# Side-chain replacements in a minibinder for a Rha family phage regulatory protein

The target is a Rha family phage regulatory protein from Desulfovibrionaceae, possibly a single domain of it.

Target sequence: MERTYVTTSLEVARVANRKHGQVLRDIDRLRVILPDTKAPEFEAARRTDAKGNSLRYYLLTPYALALLDVGQGKSALRWKGEKLL

Starting binder: SSGLSVAEIFLKILRPLRKELKRLLKEAKKKDKKEQKKILEKIRKMVEKFFKKNRKRIRKELKKAN

All structures and outcomes here are computed, with each verdict resting on a model's score for the interface rather than on an experiment.

## Design 1: E8I + L21A + I43A

Problem: In the starting binder, E8 rests against target V15 and W79, L21 against target V70, and I43 against target Y63. How do these replacements compare with the parent sequence, the best design so far?

Solution: Computed binding goes down sharply, and the parent stays. The model cannot place the binder with confidence. The alanines probably remove useful nonpolar surface from both helices, though E8I may contribute too.

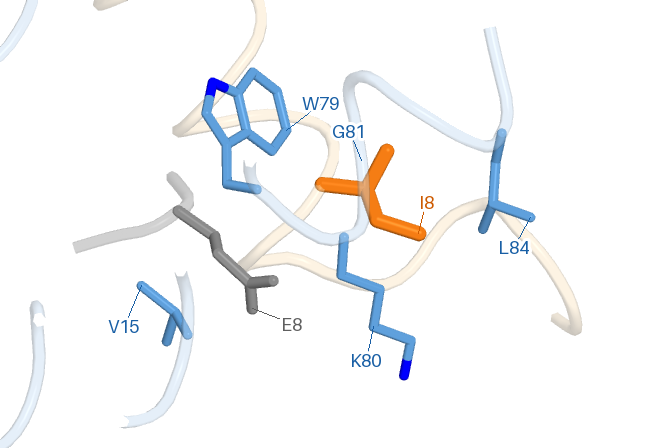
E8I on the parent's pose near target V15 and W79, with the old side chain gray, the new one orange and target residues blue. Only one of the repeated predictions is pictured each time, with dashes for its possible hydrogen bonds; the text goes by what most predictions agree on, which may be fewer bonds.

## Design 2: R18F + R44A + F51I

Problem: Binder R18 forms salt bridges with target D69 and E82 and touches V70. Binder R44 pairs with target E41 and touches Y63, while F51 meets target P62. What happens when all three become nonpolar or smaller?

Solution: The design is far inferior by the score and is dropped. No reliable pose emerges. Phenylalanine cannot pair with two acidic side chains, making R18F a plausible cause, but it is not tested alone.

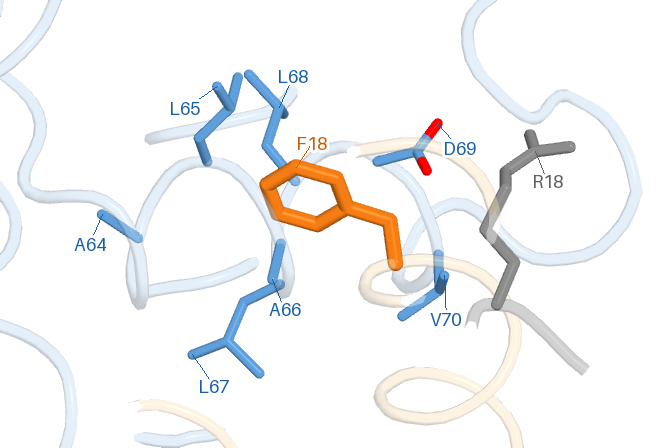
R18F on the parent's pose near target D69 and V70.

## Design 3: V6T + F10Y

Problem: Binder V6 touches target V6, and binder F10 touches target V6 and P62. What does a hydroxyl group at each position do?

Solution: Computed binding goes up, and this becomes the parent sequence. Both residues keep their partners, and binder K12 gains target L85. The hydroxyls may suit a partly exposed edge, although the contacts offer no clear explanation.

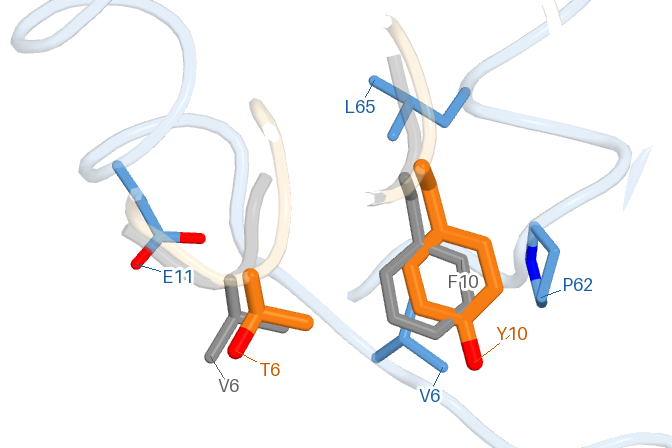
V6T and F10Y near target V6, E11 and P62.

## Design 4: K12R + R18Y + K22M + L40Y

Problem: Binder K12 touches target W79 and L85, and K22 touches target V70. R18 bridges target D69 and E82 and hydrogen-bonds to the L77 backbone. Binder L40 meets target L34 and P35, with a backbone hydrogen bond to Y63. How does this set fare?

Solution: By the model, it is much less likely to bind, so the parent stays. Its placement is uncertain. Losing the charge at binder position 18 is again a suspect, as is crowding from tyrosine at 40.

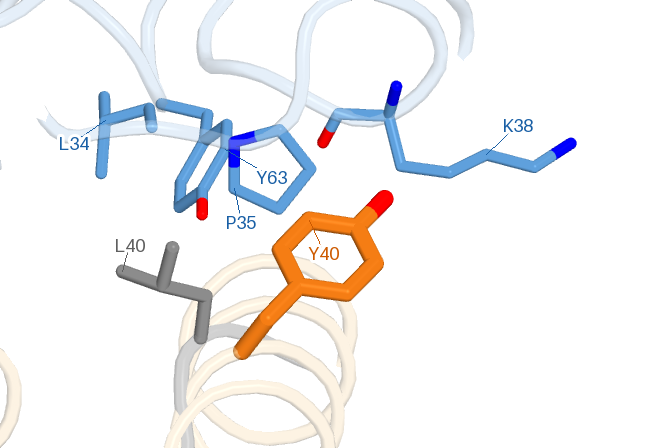
L40Y on the parent's pose near target L34, P35 and Y63.

## Design 5: K37A + L40F + K60R

Problem: Binder K37 touches target P35, L40 lies against target L34 and P35, and K60 has no lasting partner. Does the prediction move?

Solution: Computed binding holds level, and the replacements are not kept. Binder F40 adds target I33 and L67, while A37 still reaches P35. Binder L25 loses target L67, so the ring may partly be taking over surface that was already covered.

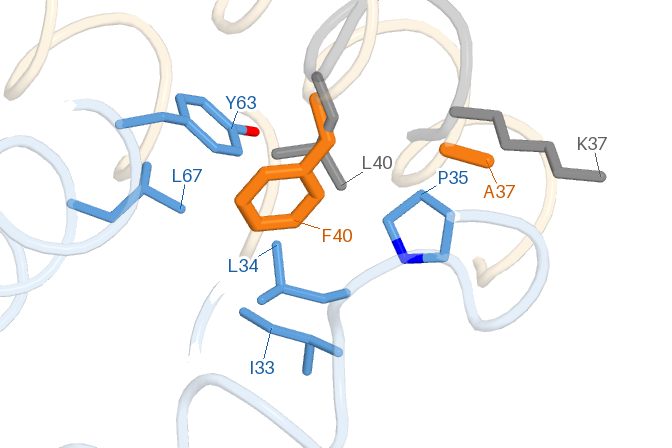
L40F and K37A near target I33, L34, P35 and L67.

## Design 6: L14F + K45R + F51M + R55S

Problem: Binder L14 touches target A66 and F51 touches target P62; K45 and R55 make no consistent contact. What follows from these four replacements?

Solution: The design is superior by the score, and all four enter the parent sequence. Binder F14 spans target P62 and A66, and M51 keeps P62. Binder Q36 and L40 gain target I33 as K29 loses it. The larger ring plausibly covers the target helix better, but its share cannot be separated.

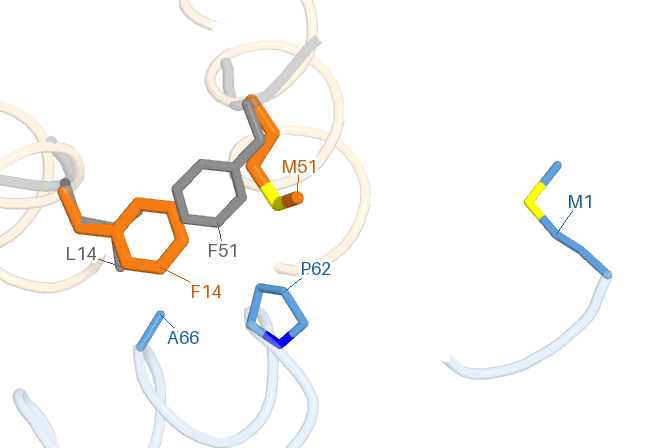
L14F and F51M near target P62 and A66.

## Design 7: T6V + Q36T

Problem: Binder T6 touches target V6, and Q36 touches target I33. What comes of restoring valine and shortening the glutamine?

Solution: The two designs are comparable by the score, and the parent stays. Valine keeps its contact, while binder T36 only grazes target I33. This suggests that the hydroxyl at position 6 is dispensable here.

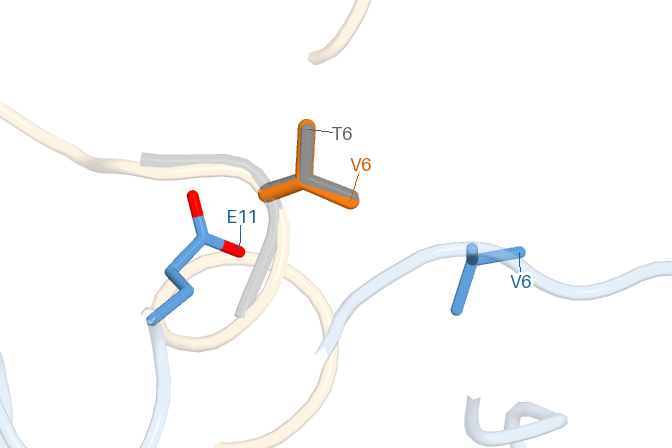
T6V near target V6 and E11.

## Design 8: Y10L + F14Y + R18K + L25Q

Problem: Binder Y10 touches target V6 and P62, F14 touches target P62 and A66, and L25 touches target V70. R18 engages target D69, E82, V70 and the L77 backbone. How do these replacements compare?

Solution: Computed binding goes down steeply, and none is kept. The binder shifts. Its L10 meets target P62 and L65, and Y14 hydrogen-bonds to the P62 backbone. However, K18 only brushes target D69, and Q25 has no stable partner. Positive charge alone may be insufficient at 18, since lysine lacks arginine's reach and multiple hydrogen-bond donors, though the other replacements cloud that inference.

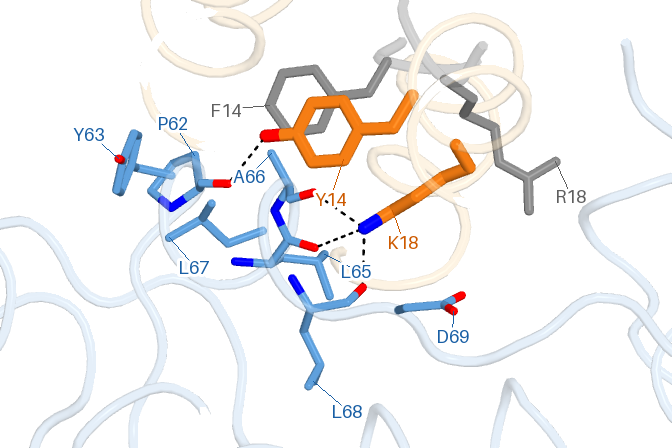
R18K and F14Y near target P62, A66 and D69.

## Design 9: T6D + L11V + L40Y + M51F

Problem: Binder T6 touches target V6, L11 sits among target L65, D69 and W79, and M51 touches target P62. Binder L40 meets target I33, L34 and Y63. What is the combined effect?

Solution: The design is far less likely to bind, by the model, and is set aside. No dependable pose is found. Aspartate puts charge beside a nonpolar partner, and valine shortens a central side chain. Tyrosine at 40 may also hurt, perhaps through its hydroxyl, given that phenylalanine is tolerated.

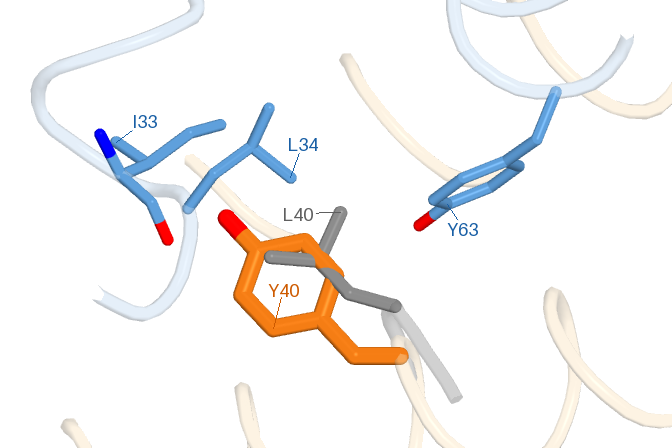
L40Y on the parent's pose near target I33, L34 and Y63.

## Design 10: K12L + R44K

Problem: Binder K12 touches target W79 and L85. Binder R44 pairs with target E41 and touches Y63, but lies near the positively charged target R3. Do leucine and lysine alter the prediction?

Solution: Computed binding is essentially unchanged, so the parent remains. Binder L12 keeps only target L85. Lysine at 44 reproduces both the salt bridge and the nearby like charge, which probably leaves the electrostatic balance as it was.

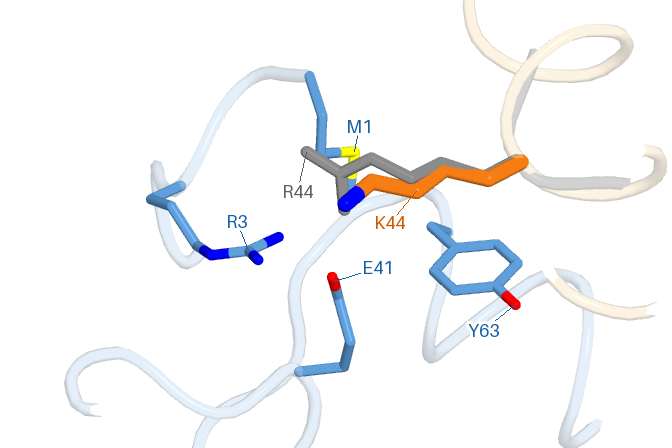
R44K near target R3, E41 and Y63.

## Design 11: L11P + R15Y + R18K + L25F

Problem: Binder L11 touches target L65, D69 and W79, and L25 touches target V70. R15 pairs with target E82 and touches L85, while R18 bridges target D69 and E82. How does the design respond?

Solution: It is greatly inferior by the score and is discarded. The model settles on no trustworthy arrangement. Proline lacks a backbone amide hydrogen and probably distorts the first helix, while both arginines facing the target's acidic patch are lost.

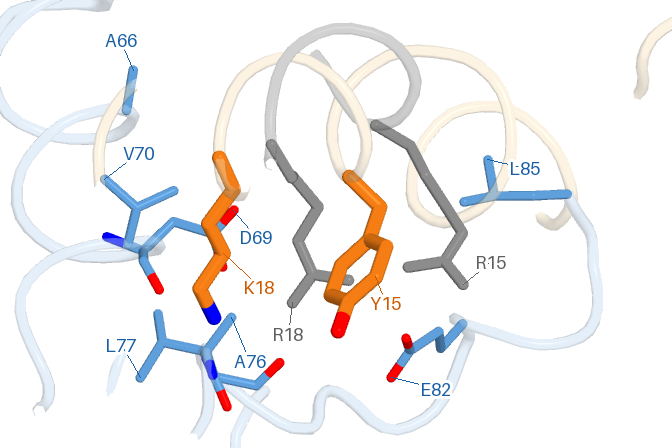
R18K and R15Y on the parent's pose near target D69, E82 and L85.

## Design 12: L4V + L11Q

Problem: Binder L4, in the opening loop, only skims target L84. L11 lies against target L65, D69 and W79. What does this pair do?

Solution: Computed binding goes down heavily, leaving the parent in place. The binder's position becomes uncertain. Because L4 has so little contact, L11Q is the likelier cause: it puts a polar amide between the target's leucine and tryptophan.

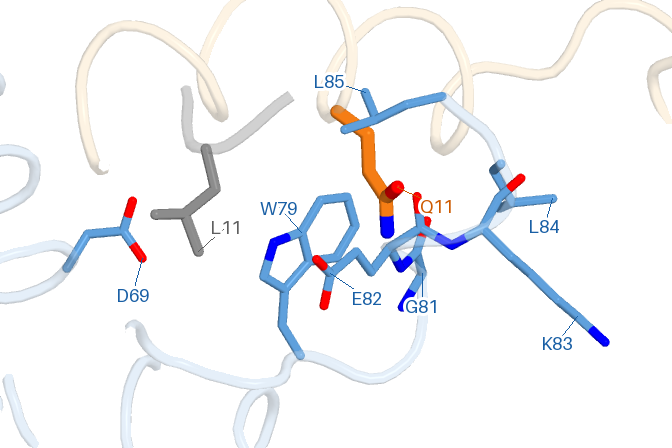
L11Q on the parent's pose near target D69, W79 and L84.

## Design 13: A7F + K12L

Problem: Binder A7 touches target T7 and E11, with a backbone hydrogen bond to E11. K12 touches target W79 and L85. What does added nonpolar bulk do?

Solution: By the model, the design is less likely to bind, and it is not kept. Binder F7 reaches target T7, V12, V15, L65, L77 and W79, and L12 keeps both partners. Yet the hydrogen bond to target E11 disappears, along with the salt bridge from binder R15 to target E82. As K12L is tolerated in design 10, the ring is the probable culprit, perhaps displacing its neighbors.

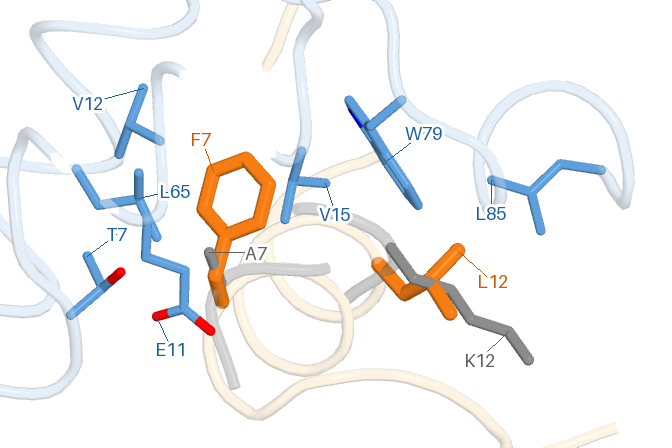
A7F and K12L near target E11, V15, L65 and W79.

## Design 14: K12Q + Q36R + R44G

Problem: Binder K12 touches target W79 and L85, and Q36 touches target I33. R44 pairs with target E41, touches Y63 and sits near R3. How do these replacements fare?

Solution: Computed binding goes up, making this the new parent sequence. Binder R36 hydrogen-bonds to the target I33 backbone, while Q12 and G44 make only faint contact. Binder E41 gains a hydrogen bond to target T37, L40 gains target P35, and K29 regains target I33. Relief of repulsion from target R3 and a closer fit around its loop may both help; no replacement is isolated.

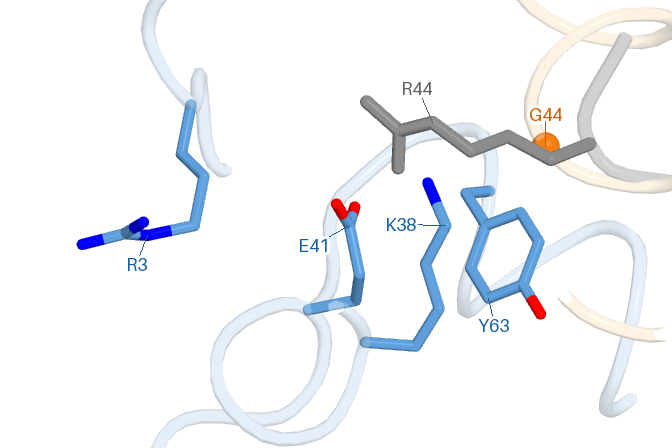
R44G near target R3, K38, E41 and Y63.

## Design 15: K37A + V47I

Problem: Binder K37 touches target P35, and V47 lightly brushes target P62, Y63 and A66. What results from trimming one and enlarging the other?

Solution: The design is about as likely to bind, by the model, and the parent stays. Binder I47 settles against target Y63, and A37 retains P35. The extra packing apparently adds little.

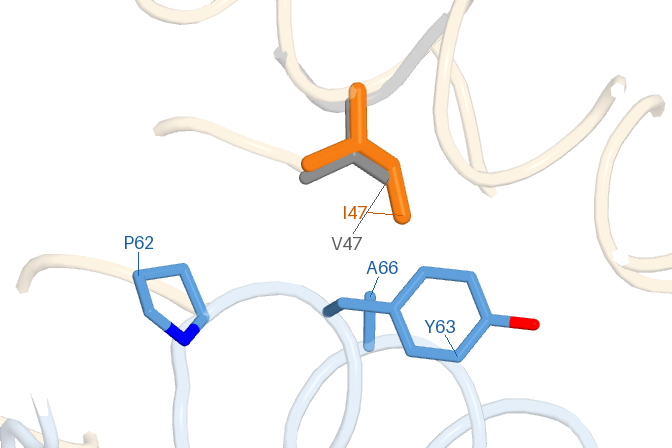
V47I near target P62, Y63 and A66.

## Design 16: S2N + L40F

Problem: Binder S2 has no regular partner. L40 touches target L34 and P35 and hydrogen-bonds through its backbone to Y63. How does this pair compare with the current parent?

Solution: The score shows a near tie, so neither is adopted. Binder N2 stays unengaged. F40 again adds target I33 and L67, but binder R36 no longer packs against I33, possibly offsetting the gain.

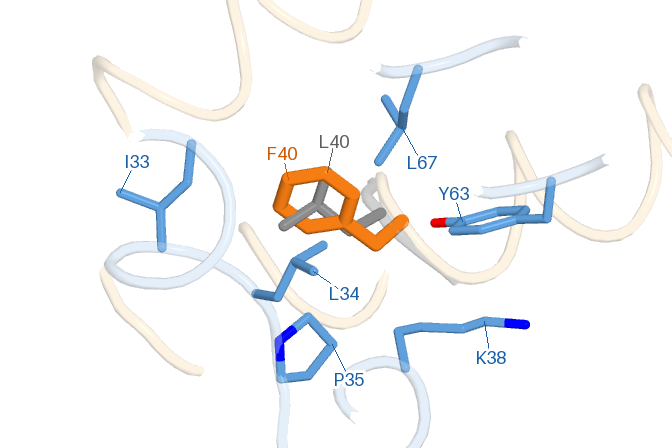
L40F near target I33, L34, P35 and L67.

## Design 17: K37A + E41K

Problem: Binder K37 touches target P35, and binder E41 hydrogen-bonds to target T37. What happens when the charge at 41 is reversed and that at 37 removed?

Solution: Computed binding stays about the same, as does the choice of parent. Binder A37 and K41 both touch target P35. The hydrogen bond to target T37 therefore seems replaceable.

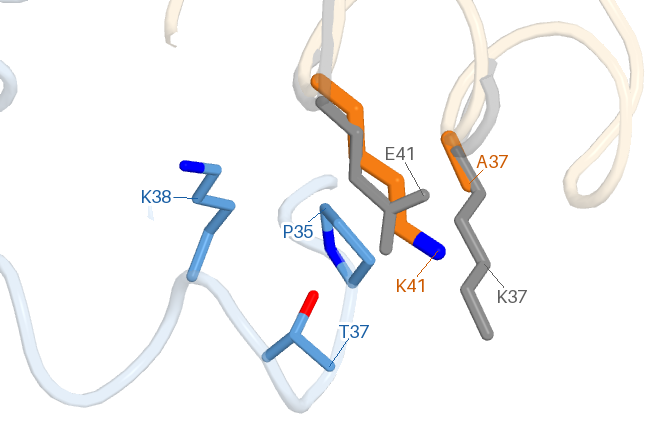
E41K and K37A near target P35, T37 and K38.

## Design 18: L40F + V47I

Problem: Binder L40 meets target L34, P35 and Y63, while V47 grazes target P62, Y63 and A66. What do the two larger side chains do together?

Solution: By the score, this design is level with the parent, which is retained. Binder F40 adds target I33 and L67, I47 meets Y63, and binder E41 pairs with target K38. These gains leave the unchanged outcome unexplained, unless the region is already adequately packed.

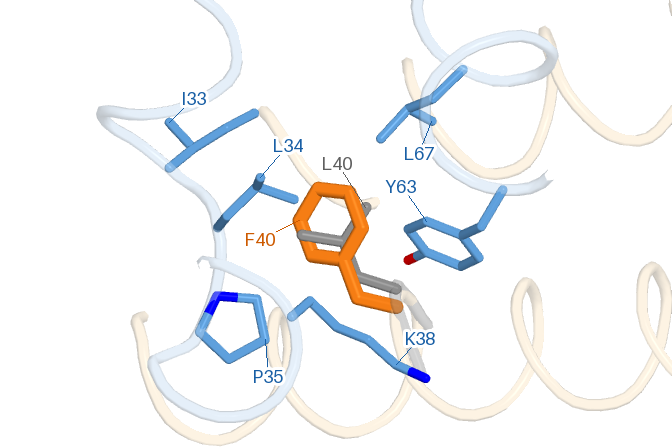
L40F near target I33, L34, Y63 and L67.

## Design 19: L11V + L40V

Problem: Binder L11 touches target L65, D69 and W79, and L40 touches target L34, P35 and Y63. What is the effect of shortening both?

Solution: Computed binding goes down, and the parent stays. Both valines keep their partners, and V40 adds target K38, so the contacts do not explain the decline. Valine may fill these spaces less snugly, and its branching near the backbone suits a helix less well.

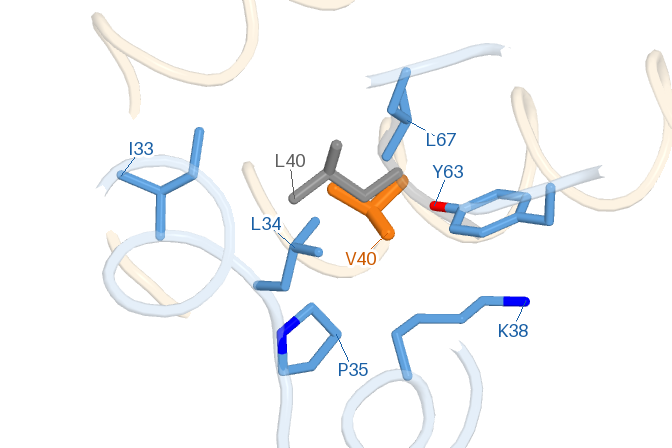
L40V near target L34, P35, K38 and Y63.

## The final design and what the predictions favor

Design 14 is the best overall, far superior to the start by the score, with a confidently predicted interface. It carries V6T + F10Y + K12Q + L14F + Q36R + R44G + K45R + F51M + R55S.

Final binder: SSGLSTAEIYLQIFRPLRKELKRLLKEAKKKDKKERKKILEKIGRMVEKFMKKNSKRIRKELKKAN

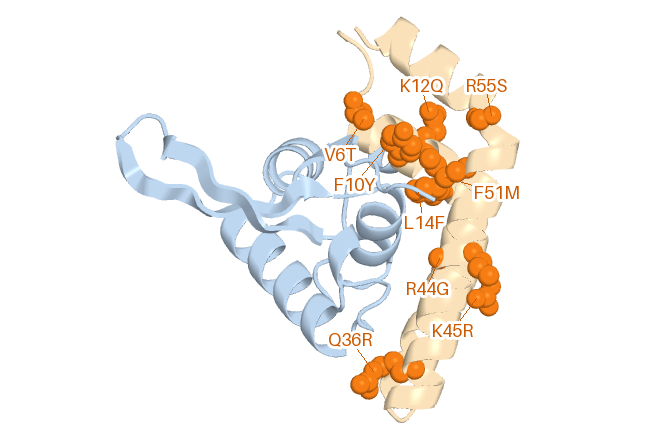
The final complex, with the target pale blue, the binder pale orange and side chains that differ from the start as orange spheres.

On the binder's first helix, the predictions favor a small residue at 7 beside target T7 and E11, leucine at 11 against target L65 and W79, and arginine at 18 to bridge target D69 and E82. Aromatic Y10 and F14 cover target V6, P62 and A66, while nonpolar L21 and L25 cover target V70.

On the second helix, they favor leucine or phenylalanine at 40 beside target L34 and P35, with I43 against target Y63 and M51 against target P62. Arginine at 36 and glycine at 44 belong to the best combination, so the salt bridge to target E41 appears unnecessary. Binder positions 12, 37, 41 and 47 tolerate some variation.

The predictions argue against bulk at binder position 7, a shorter, polar or helix-breaking residue at 11, any tested replacement of R18, and tyrosine or valine at 40. These warnings all come from combined replacements, so individual blame remains an inference. Extra contacts alone are a poor guide: preserving the central nonpolar fit and the arginine at the acidic patch appears to matter more.